Designing a minibinder against a bacterial acetyltransferase

Target acetyltransferase: MIGNDVWIGYGATIMPGINIGDGAIIGAQSVVTRDVPSYRIVGGNPAQEIRKRFEDSMIEDLLNIRWWDWDIQKITRHLHAICGADIEVLRRAFDSE

Starting binder, 89 residues: SNYGKPLYQLIFKLPKIKVFILVLRDEYGNPIFLLKEESKNKNRAVFFDAPFKNLSDEKVIELSKDSIKIVLPGKKFKLISIKKFKNLQ

Structure prediction before any mutation:
Amino acid sequence: MIGNDVWIGYGATIMPGINIGDGAIIGAQSVVTRDVPSYRIVGGNPAQEIRKRFEDSMIEDLLNIRWWDWDIQKITRHLHAICGADIEVLRRAFDSE
Amino acid sequence: SNYGKPLYQLIFKLPKIKVFILVLRDEYGNPIFLLKEESKNKNRAVFFDAPFKNLSDEKVIELSKDSIKIVLPGKKFKLISIKKFKNLQ
């Protein structure tokens, strides 16, 4: 199962039965043979954890905002903030839209 | 290299789900694809570079030079020619 806000790099392979947590980044050409926890960056063959994607406070904010539940029009309007991880813009869009 | 403006939007209407594929560019000009699913029960969004291969039983998008293959529940798939979208311009 692949979570939300997951970024899968060029040429990556994810083995059957693997769970990829929300917000994980899978490096290019990686071979993922174990479950990946949320908001971890992994890479290599076999893929190993490199680091967390964000600080814990930002991870918590993103998991509460859940921009991936927004409709396509709202996502499209905020693509810059979504892809750039502009948490202040995302928080305002969550509160007021 | 502008995340804020997708190059293309593909829409697939299936019996119980809409699937959107947005084609973006990263900071280096490489294509990135956002897969967005909309259904009554769940929404889902995943970013990926092409080509990639997911060997799990989850939904899989395979992007080639000329086509998009969406693997559906029960190992069915739908094949969409990319040429149709490029030739509309």
């Amino acid at each position: 199962m692949i979570g939300n806000d997951v970024w899968i790099g060029y040429g990556a392979t994810i083995m059957p039965g693997i769970n990829i947590g929300d917000g994980a980044i899978i490096g290019a050409q990686s071979v993922v043979t174990r479950d990946v926890p949320s908001y971890r960056i992994v890479g290599g063959n076999p893929a190993q954890e490199i680091r967390k994607r964000f600080e814990d406070s930002m991870i918590e904010d993103l998991l509460n905002i859940r921009w991936w539940d927004w409709d396509i029009q709202k996502i499209t309007r905020h693509l810059h903030a979504i892809c750039g991880a502009d948490i202040e813009v995302l928080r305002r869009a969550f509160d007021s839209e | 290299s502008n995340y804020g403006k997708p190059l293309y939007q593909l829409i697939f209407k299936l019996p119980k789900i809409k699937v959107f594929i947005l084609v973006l560019r990263d900071e280096y000009g490489n294509p990135i694809f956002l897969l967005k699913e909309e259904s009554k029960n769940k929404n889902r969004a995943v970013f990926f570079d092409a080509p990639f291969k997911n060997l799990s039983d989850e939904k899989v998008i395979e992007l080639s030079k000329d086509s998009i293959k969406i693997v559906l529940p029960g190992k069915k798939f739908k094949l969409i020619s990319i040429k149709k979208f490029k030739n509309l311009q």

The site combines a target strand, Val6 to Gly9, with a helical surface that includes Trp67, Ile72, Ile75, Leu79 and Cys83. The starting binder pairs its fourth strand with the target strand and rests side chains against the helices. All structures and outcomes here are computer predictions, not measurements. Each trial makes one or more swaps in the parent, the best binder so far.

Q: Binder loop residue Asn43 hydrogen-bonds to the backbone of target Asp69, and fourth-strand Phe47 lies against target Trp7, Trp67, Ile82 and Cys83. Would p.Asn43Arg with p.Phe47Lys change binding?

A: Yes, predicted binding is weaker than the parent's. No reliable pose emerges. The added positive charges may suit this surface poorly, but neither swap can be blamed alone.

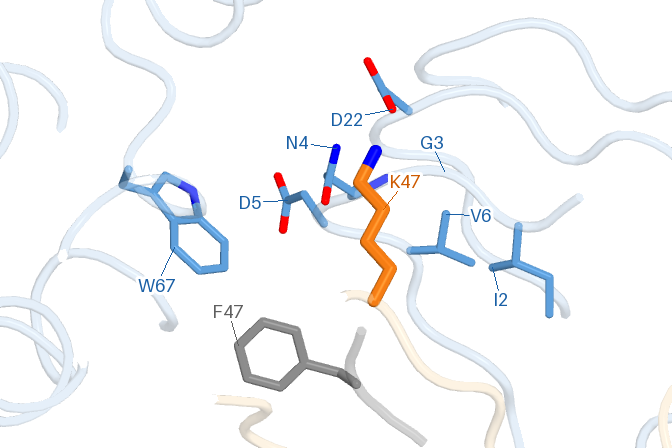
Binder p.Phe47Lys overlaid on the parent's pose, old side chain gray and new orange, with target residues including Asp5, Val6 and Trp67 in blue. Each close-up shows one of several predicted models, with close polar atoms joined by dashes; the text follows the consensus of the predictions, so the two can differ.

Q: Binder loop residue Lys53 grazes target Ala12, Thr13 and Ile14. Does p.Lys53Ile gain or lose affinity?

A: It loses predicted affinity, and its placement is uncertain. Such faint contacts explain little, though a largely exposed loop may prefer a charged side chain to a greasy one.

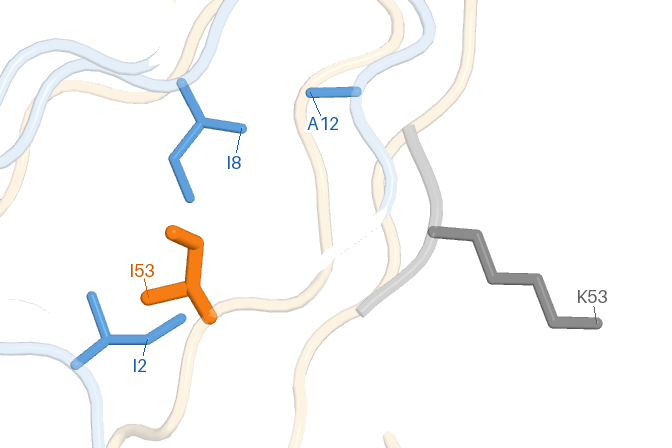
Binder p.Lys53Ile overlaid on the parent's pose, with target Ile2, Ile8 and Ala12.

Q: The binder's fourth-strand Ala45 pairs with target Asp5 and touches Trp67 and Trp68, while its helical Glu58 meets target Met1. Is p.Ala45Asn with p.Glu58Tyr better, worse or the same?

A: Worse in predicted binding, with no dependable pose. Asparagine may crowd the tryptophans, although the tyrosine could also be responsible.

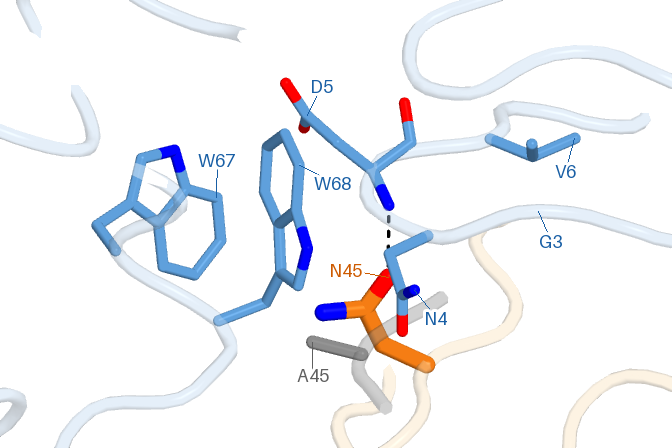
Binder p.Ala45Asn near target Asp5, Trp67 and Trp68.

Q: Binder Asn43 rests on target Asp69 and bonds to its backbone. Would p.Asn43Ser bind any differently from the parent?

A: Yes, it is predicted to bind more strongly and becomes the parent. Ser43 hydrogen-bonds to target Asp69 and the Trp68 backbone, and binder Phe85 gains contact with target Thr76. The short hydroxyl side chain probably fits this polar spot more comfortably.

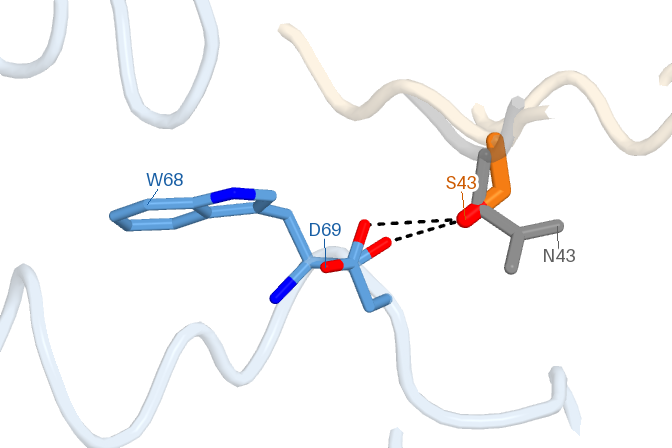
Binder p.Asn43Ser beside target Trp68 and Asp69.

Q: Leu22, on the binder's second strand, leans on target Ile72. Does p.Leu22Asn raise or lower affinity?

A: It lowers predicted affinity sharply, leaving no trustworthy pose. A polar amide probably pays to shed water against this hydrophobic patch without finding a hydrogen-bond partner.

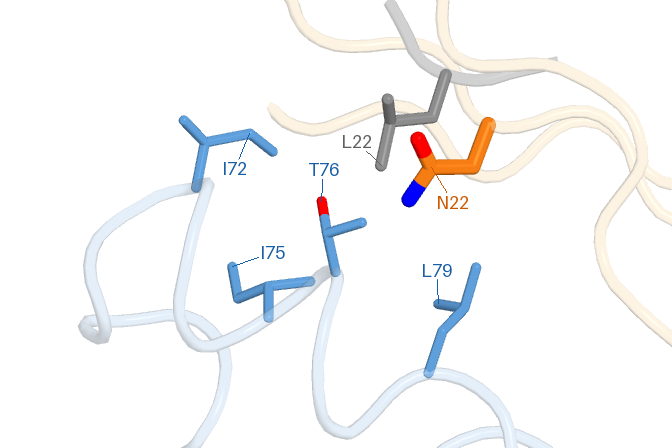
Binder p.Leu22Asn with target Ile72, Ile75, Thr76 and Leu79.

Q: Binder loop residue Tyr3 touches target Cys83. How does p.Tyr3Ala compare with the parent?

A: Modelled binding is worse. Ala3 still reaches Cys83, but binder Phe85 leaves target Thr76. A methyl group presumably covers less surface than the ring does in this pose.

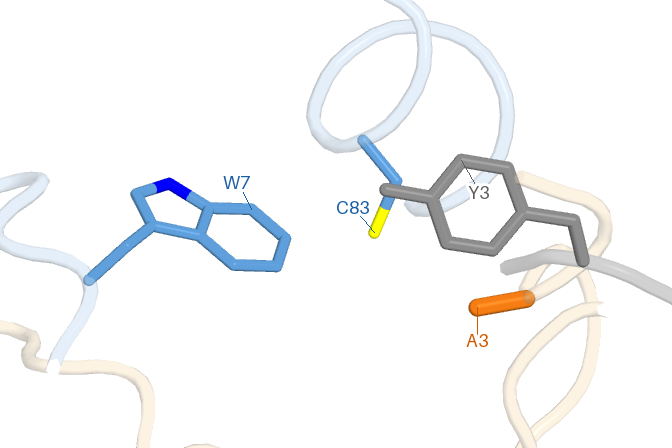
Binder p.Tyr3Ala with target Trp7 and Cys83.

Q: The binder's second-strand Leu24 sits against target Leu79, while its helical Ser67 makes no lasting target contact. Would p.Leu24Gly with p.Ser67Ala alter binding?

A: Yes, predicted binding is far stronger, and both swaps are carried forward. The pose shifts, with Gly24 only brushing Leu79. Binder Leu22 trades target Ile72 for Ile75 and Thr76, binder Ile32 replaces Tyr3 against target Cys83, and binder Ser43 loses its bond to target Asp69. Removing bulk may let the sheet settle differently, and alanine may steady the binder's helix, but their contributions cannot be separated.

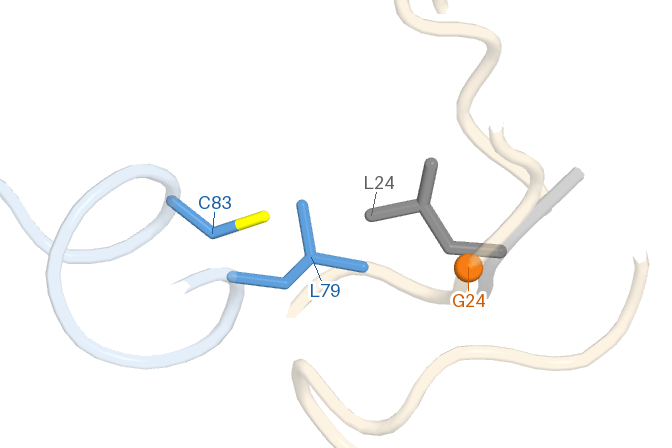
Binder p.Leu24Gly with target Leu79 and Cys83.

Q: Binder loop residue Pro6 contacts target Thr76 and Leu79, and fourth-strand Phe48 contacts target Ile8. Is affinity gained or lost with p.Pro6Val and p.Phe48Val?

A: Much predicted affinity is lost, and the pose is unresolved. Losing proline's rigidity, phenylalanine's broad surface or both could account for it.

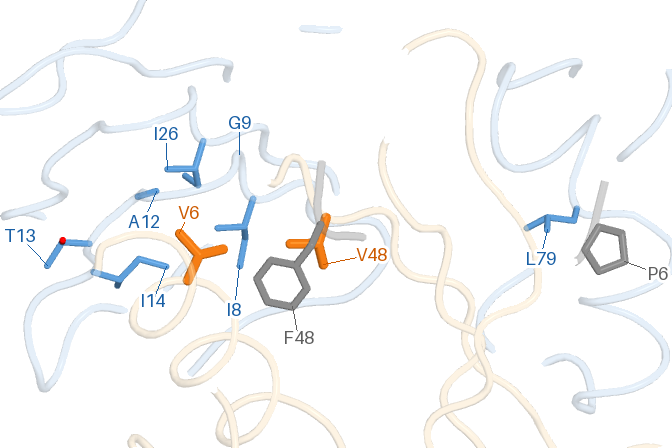
Binder p.Pro6Val and p.Phe48Val overlaid on the parent's pose, with target residues including Ile8 and Leu79.

Q: Binder Pro31 and Ser81, on the third and fifth strands, have no regular target partners. Is p.Pro31Ser with p.Ser81Lys better, worse or the same?

A: About the same in predicted binding, so the parent stays. Neither new residue engages the target. Elsewhere, binder Tyr3 regains target Cys83, while some packing against target Trp7 and Ile75 lapses.

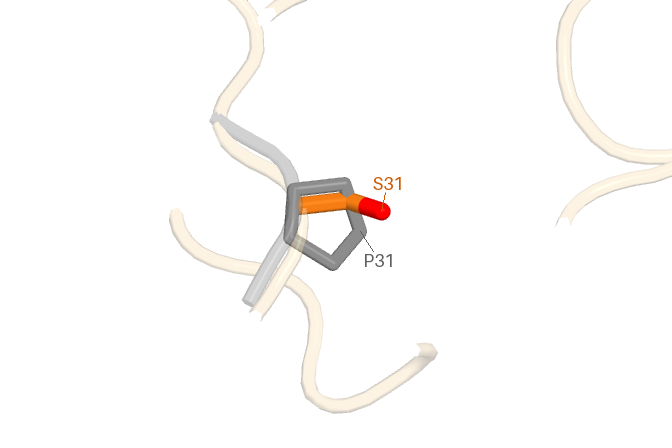
Binder p.Pro31Ser, with no target residue close enough to draw.

Q: Would p.Pro31Ser alone, replacing that noncontacting proline, make a difference?

A: No, essentially none to predicted binding. Ser31 stays off the interface. Binder Leu22 moves from target Ile75 and Leu79 to Ile72, and binder Leu34 leaves Ile75, suggesting that this patch accepts alternative packing.

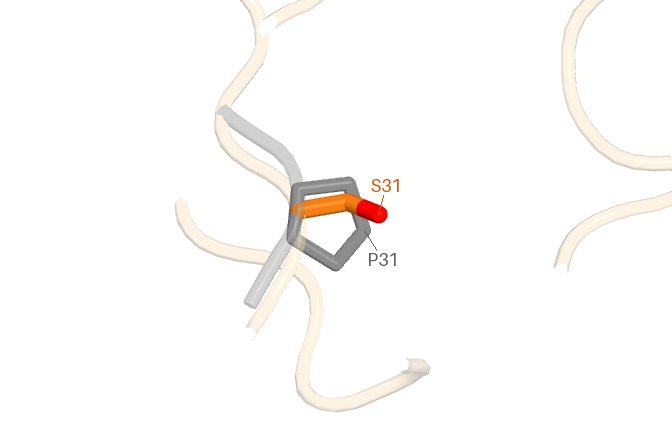
Binder p.Pro31Ser, with no target residue in drawing range.

Q: The binder's second-strand Phe20 touches target Ile72, and its Phe47 sits among target Trp7, Trp67, Ile82 and Cys83. Does p.Phe20Tyr with p.Phe47Lys gain or lose affinity?

A: Neither, by prediction, and the parent stays. Tyr20 still meets Ile72. Lys47 keeps the backbone pairing with target Val6 and Ile8 and the Trp7 contact, adding a salt bridge to target Asp5 and a hydrogen bond to the Ile82 backbone. These may offset the lost packing and the like charge of nearby target Arg53. Lysine's earlier setback involves a different parent and partner swap.

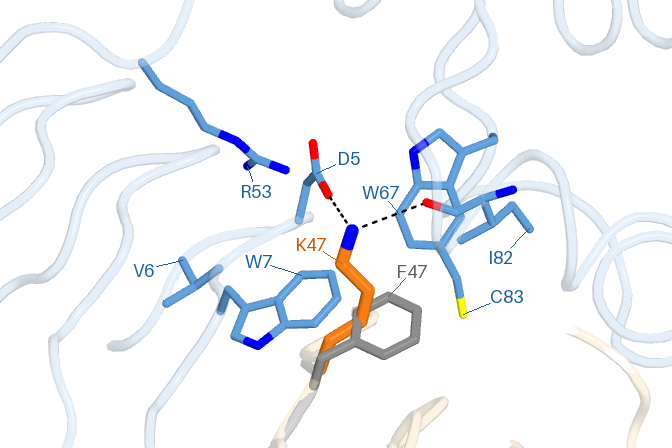
Binder p.Phe47Lys with target residues including Asp5, Trp7, Arg53 and Ile82.

Q: Binder Phe20 rests on target Ile72, while Ile70 in the binder's helix skims target Ile2 and Ile8. How does p.Phe20Ser with p.Ile70Glu compare?

A: Computed binding is about the same, and neither is kept. Ser20 still touches Ile72, and Glu70 remains peripheral, so neither position seems to require a large hydrophobic group.

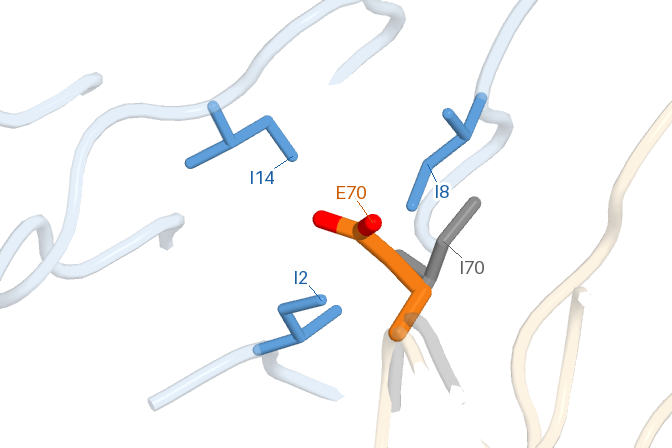
Binder p.Ile70Glu with target Ile2, Ile8 and Ile14.

Q: Binder Ser43 bonds to the backbone of target Trp68, and binder Ala67 has no consistent target contact. Would p.Ser43Thr with p.Ala67Ser change binding?

A: Yes, it is predicted to be far weaker, without a credible pose. Threonine's extra methyl may crowd the loop, or restoring serine may undo a benefit to the helix.

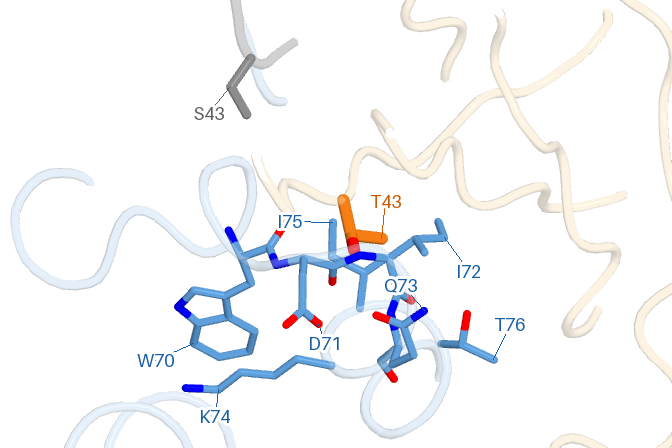
Binder p.Ser43Thr overlaid on the parent's pose, with target Trp70 through Thr76.

Q: Binder Ser81 lies off the interface. Does p.Ser81Lys alone add or cost affinity?

A: Predicted affinity hardly moves, and the parent stays. Lys81 also finds no target partner, probably facing solvent.

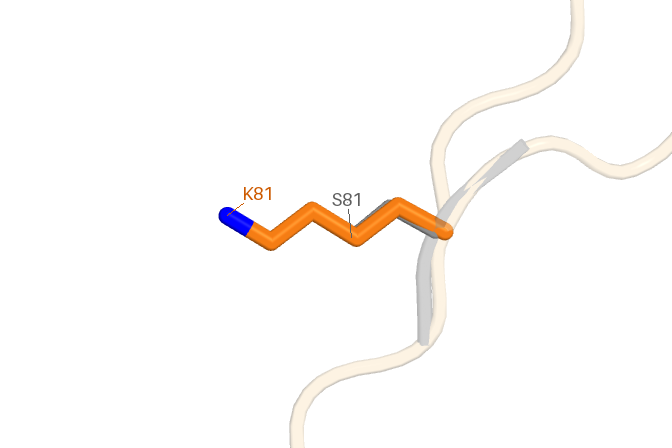
Binder p.Ser81Lys, with no target residue near enough to show.

Q: Binder loop residue Gly4 makes a backbone hydrogen bond with target His80, and fourth-strand Val46 touches target Ile2. Is p.Gly4Ser with p.Val46Ile better, worse or the same?

A: About the same in modelled binding, so neither is adopted. Ser4 loses the His80 bond, while Ile46 additionally reaches target Val6 and Ile8. The loss and gain may cancel, or both may be minor.

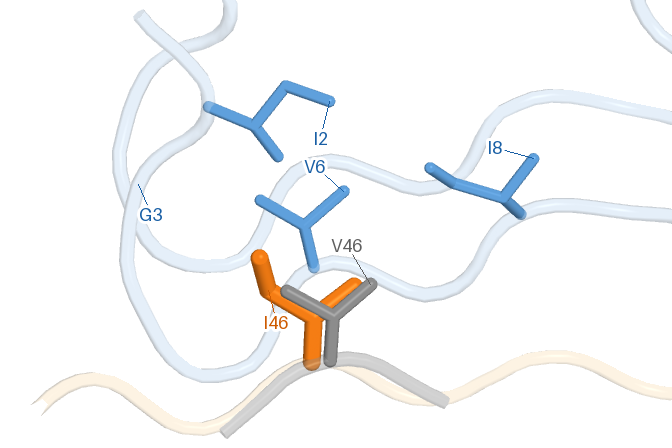
Binder p.Val46Ile with target Ile2, Gly3, Val6 and Ile8.

Q: Would p.Gly4Ile, replacing the binder glycine that bonds to target His80, affect binding?

A: Yes, predicted binding is much weaker, with no settled pose. Since serine is tolerated alongside Ile46 even without that bond, isoleucine's branched bulk is a plausible cause.

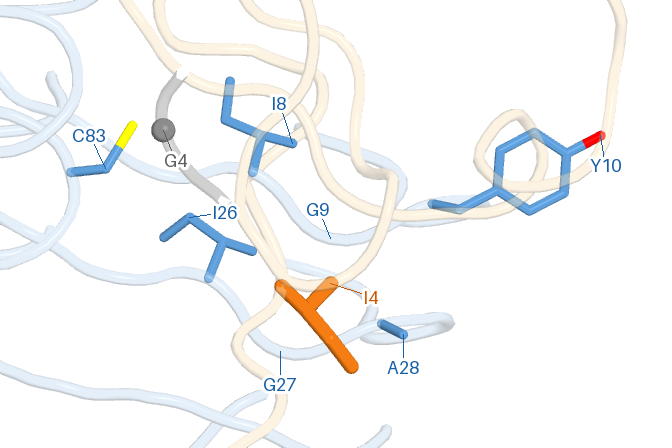
Binder p.Gly4Ile overlaid on the parent's pose, with target residues including Ile8, Tyr10 and Cys83.

The best design carries p.Leu24Gly, p.Asn43Ser and p.Ser67Ala. It has a confidently modelled interface and is predicted to bind far better than the start.

Final binder: SNYGKPLYQLIFKLPKIKVFILVGRDEYGNPIFLLKEESKNKSRAVFFDAPFKNLSDEKVIELSKDAIKIVLPGKKFKLISIKKFKNLQ

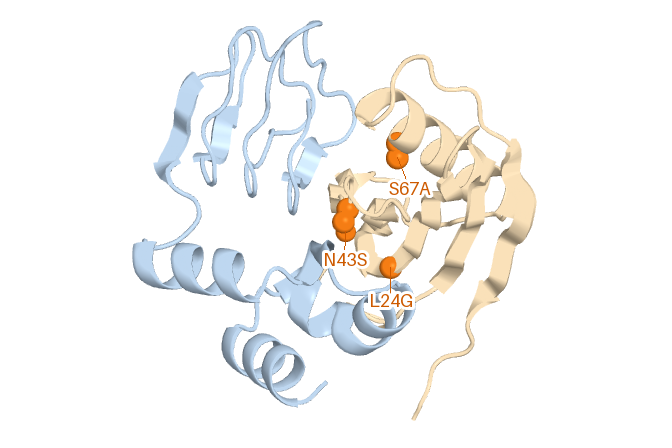
The final complex, target pale blue and binder pale orange, with side chains that differ from the start as orange spheres.

The predictions favor a binder that pairs its backbone at positions 45, 47 and 49 with the target's Asp5 to Tyr10 stretch and covers the helical patch with hydrophobic Leu22, Ile32 and Leu34. At the polar edge, they favor a small serine at binder position 43, which joins Lys36 in bonding to the target backbone. Binder Gly24 and Ala67 are favored as a pair.

Binder positions 31 and 81 tolerate the swaps tried, as do 20, 46, 47 and 70 in particular combinations. The predictions argue against asparagine at 22, isoleucine at 4 and, in the earlier pose, alanine at 3 or isoleucine at 53. Paired swaps also suggest caution about enlarging binder residues 43 and 45 or replacing Pro6 and Phe48.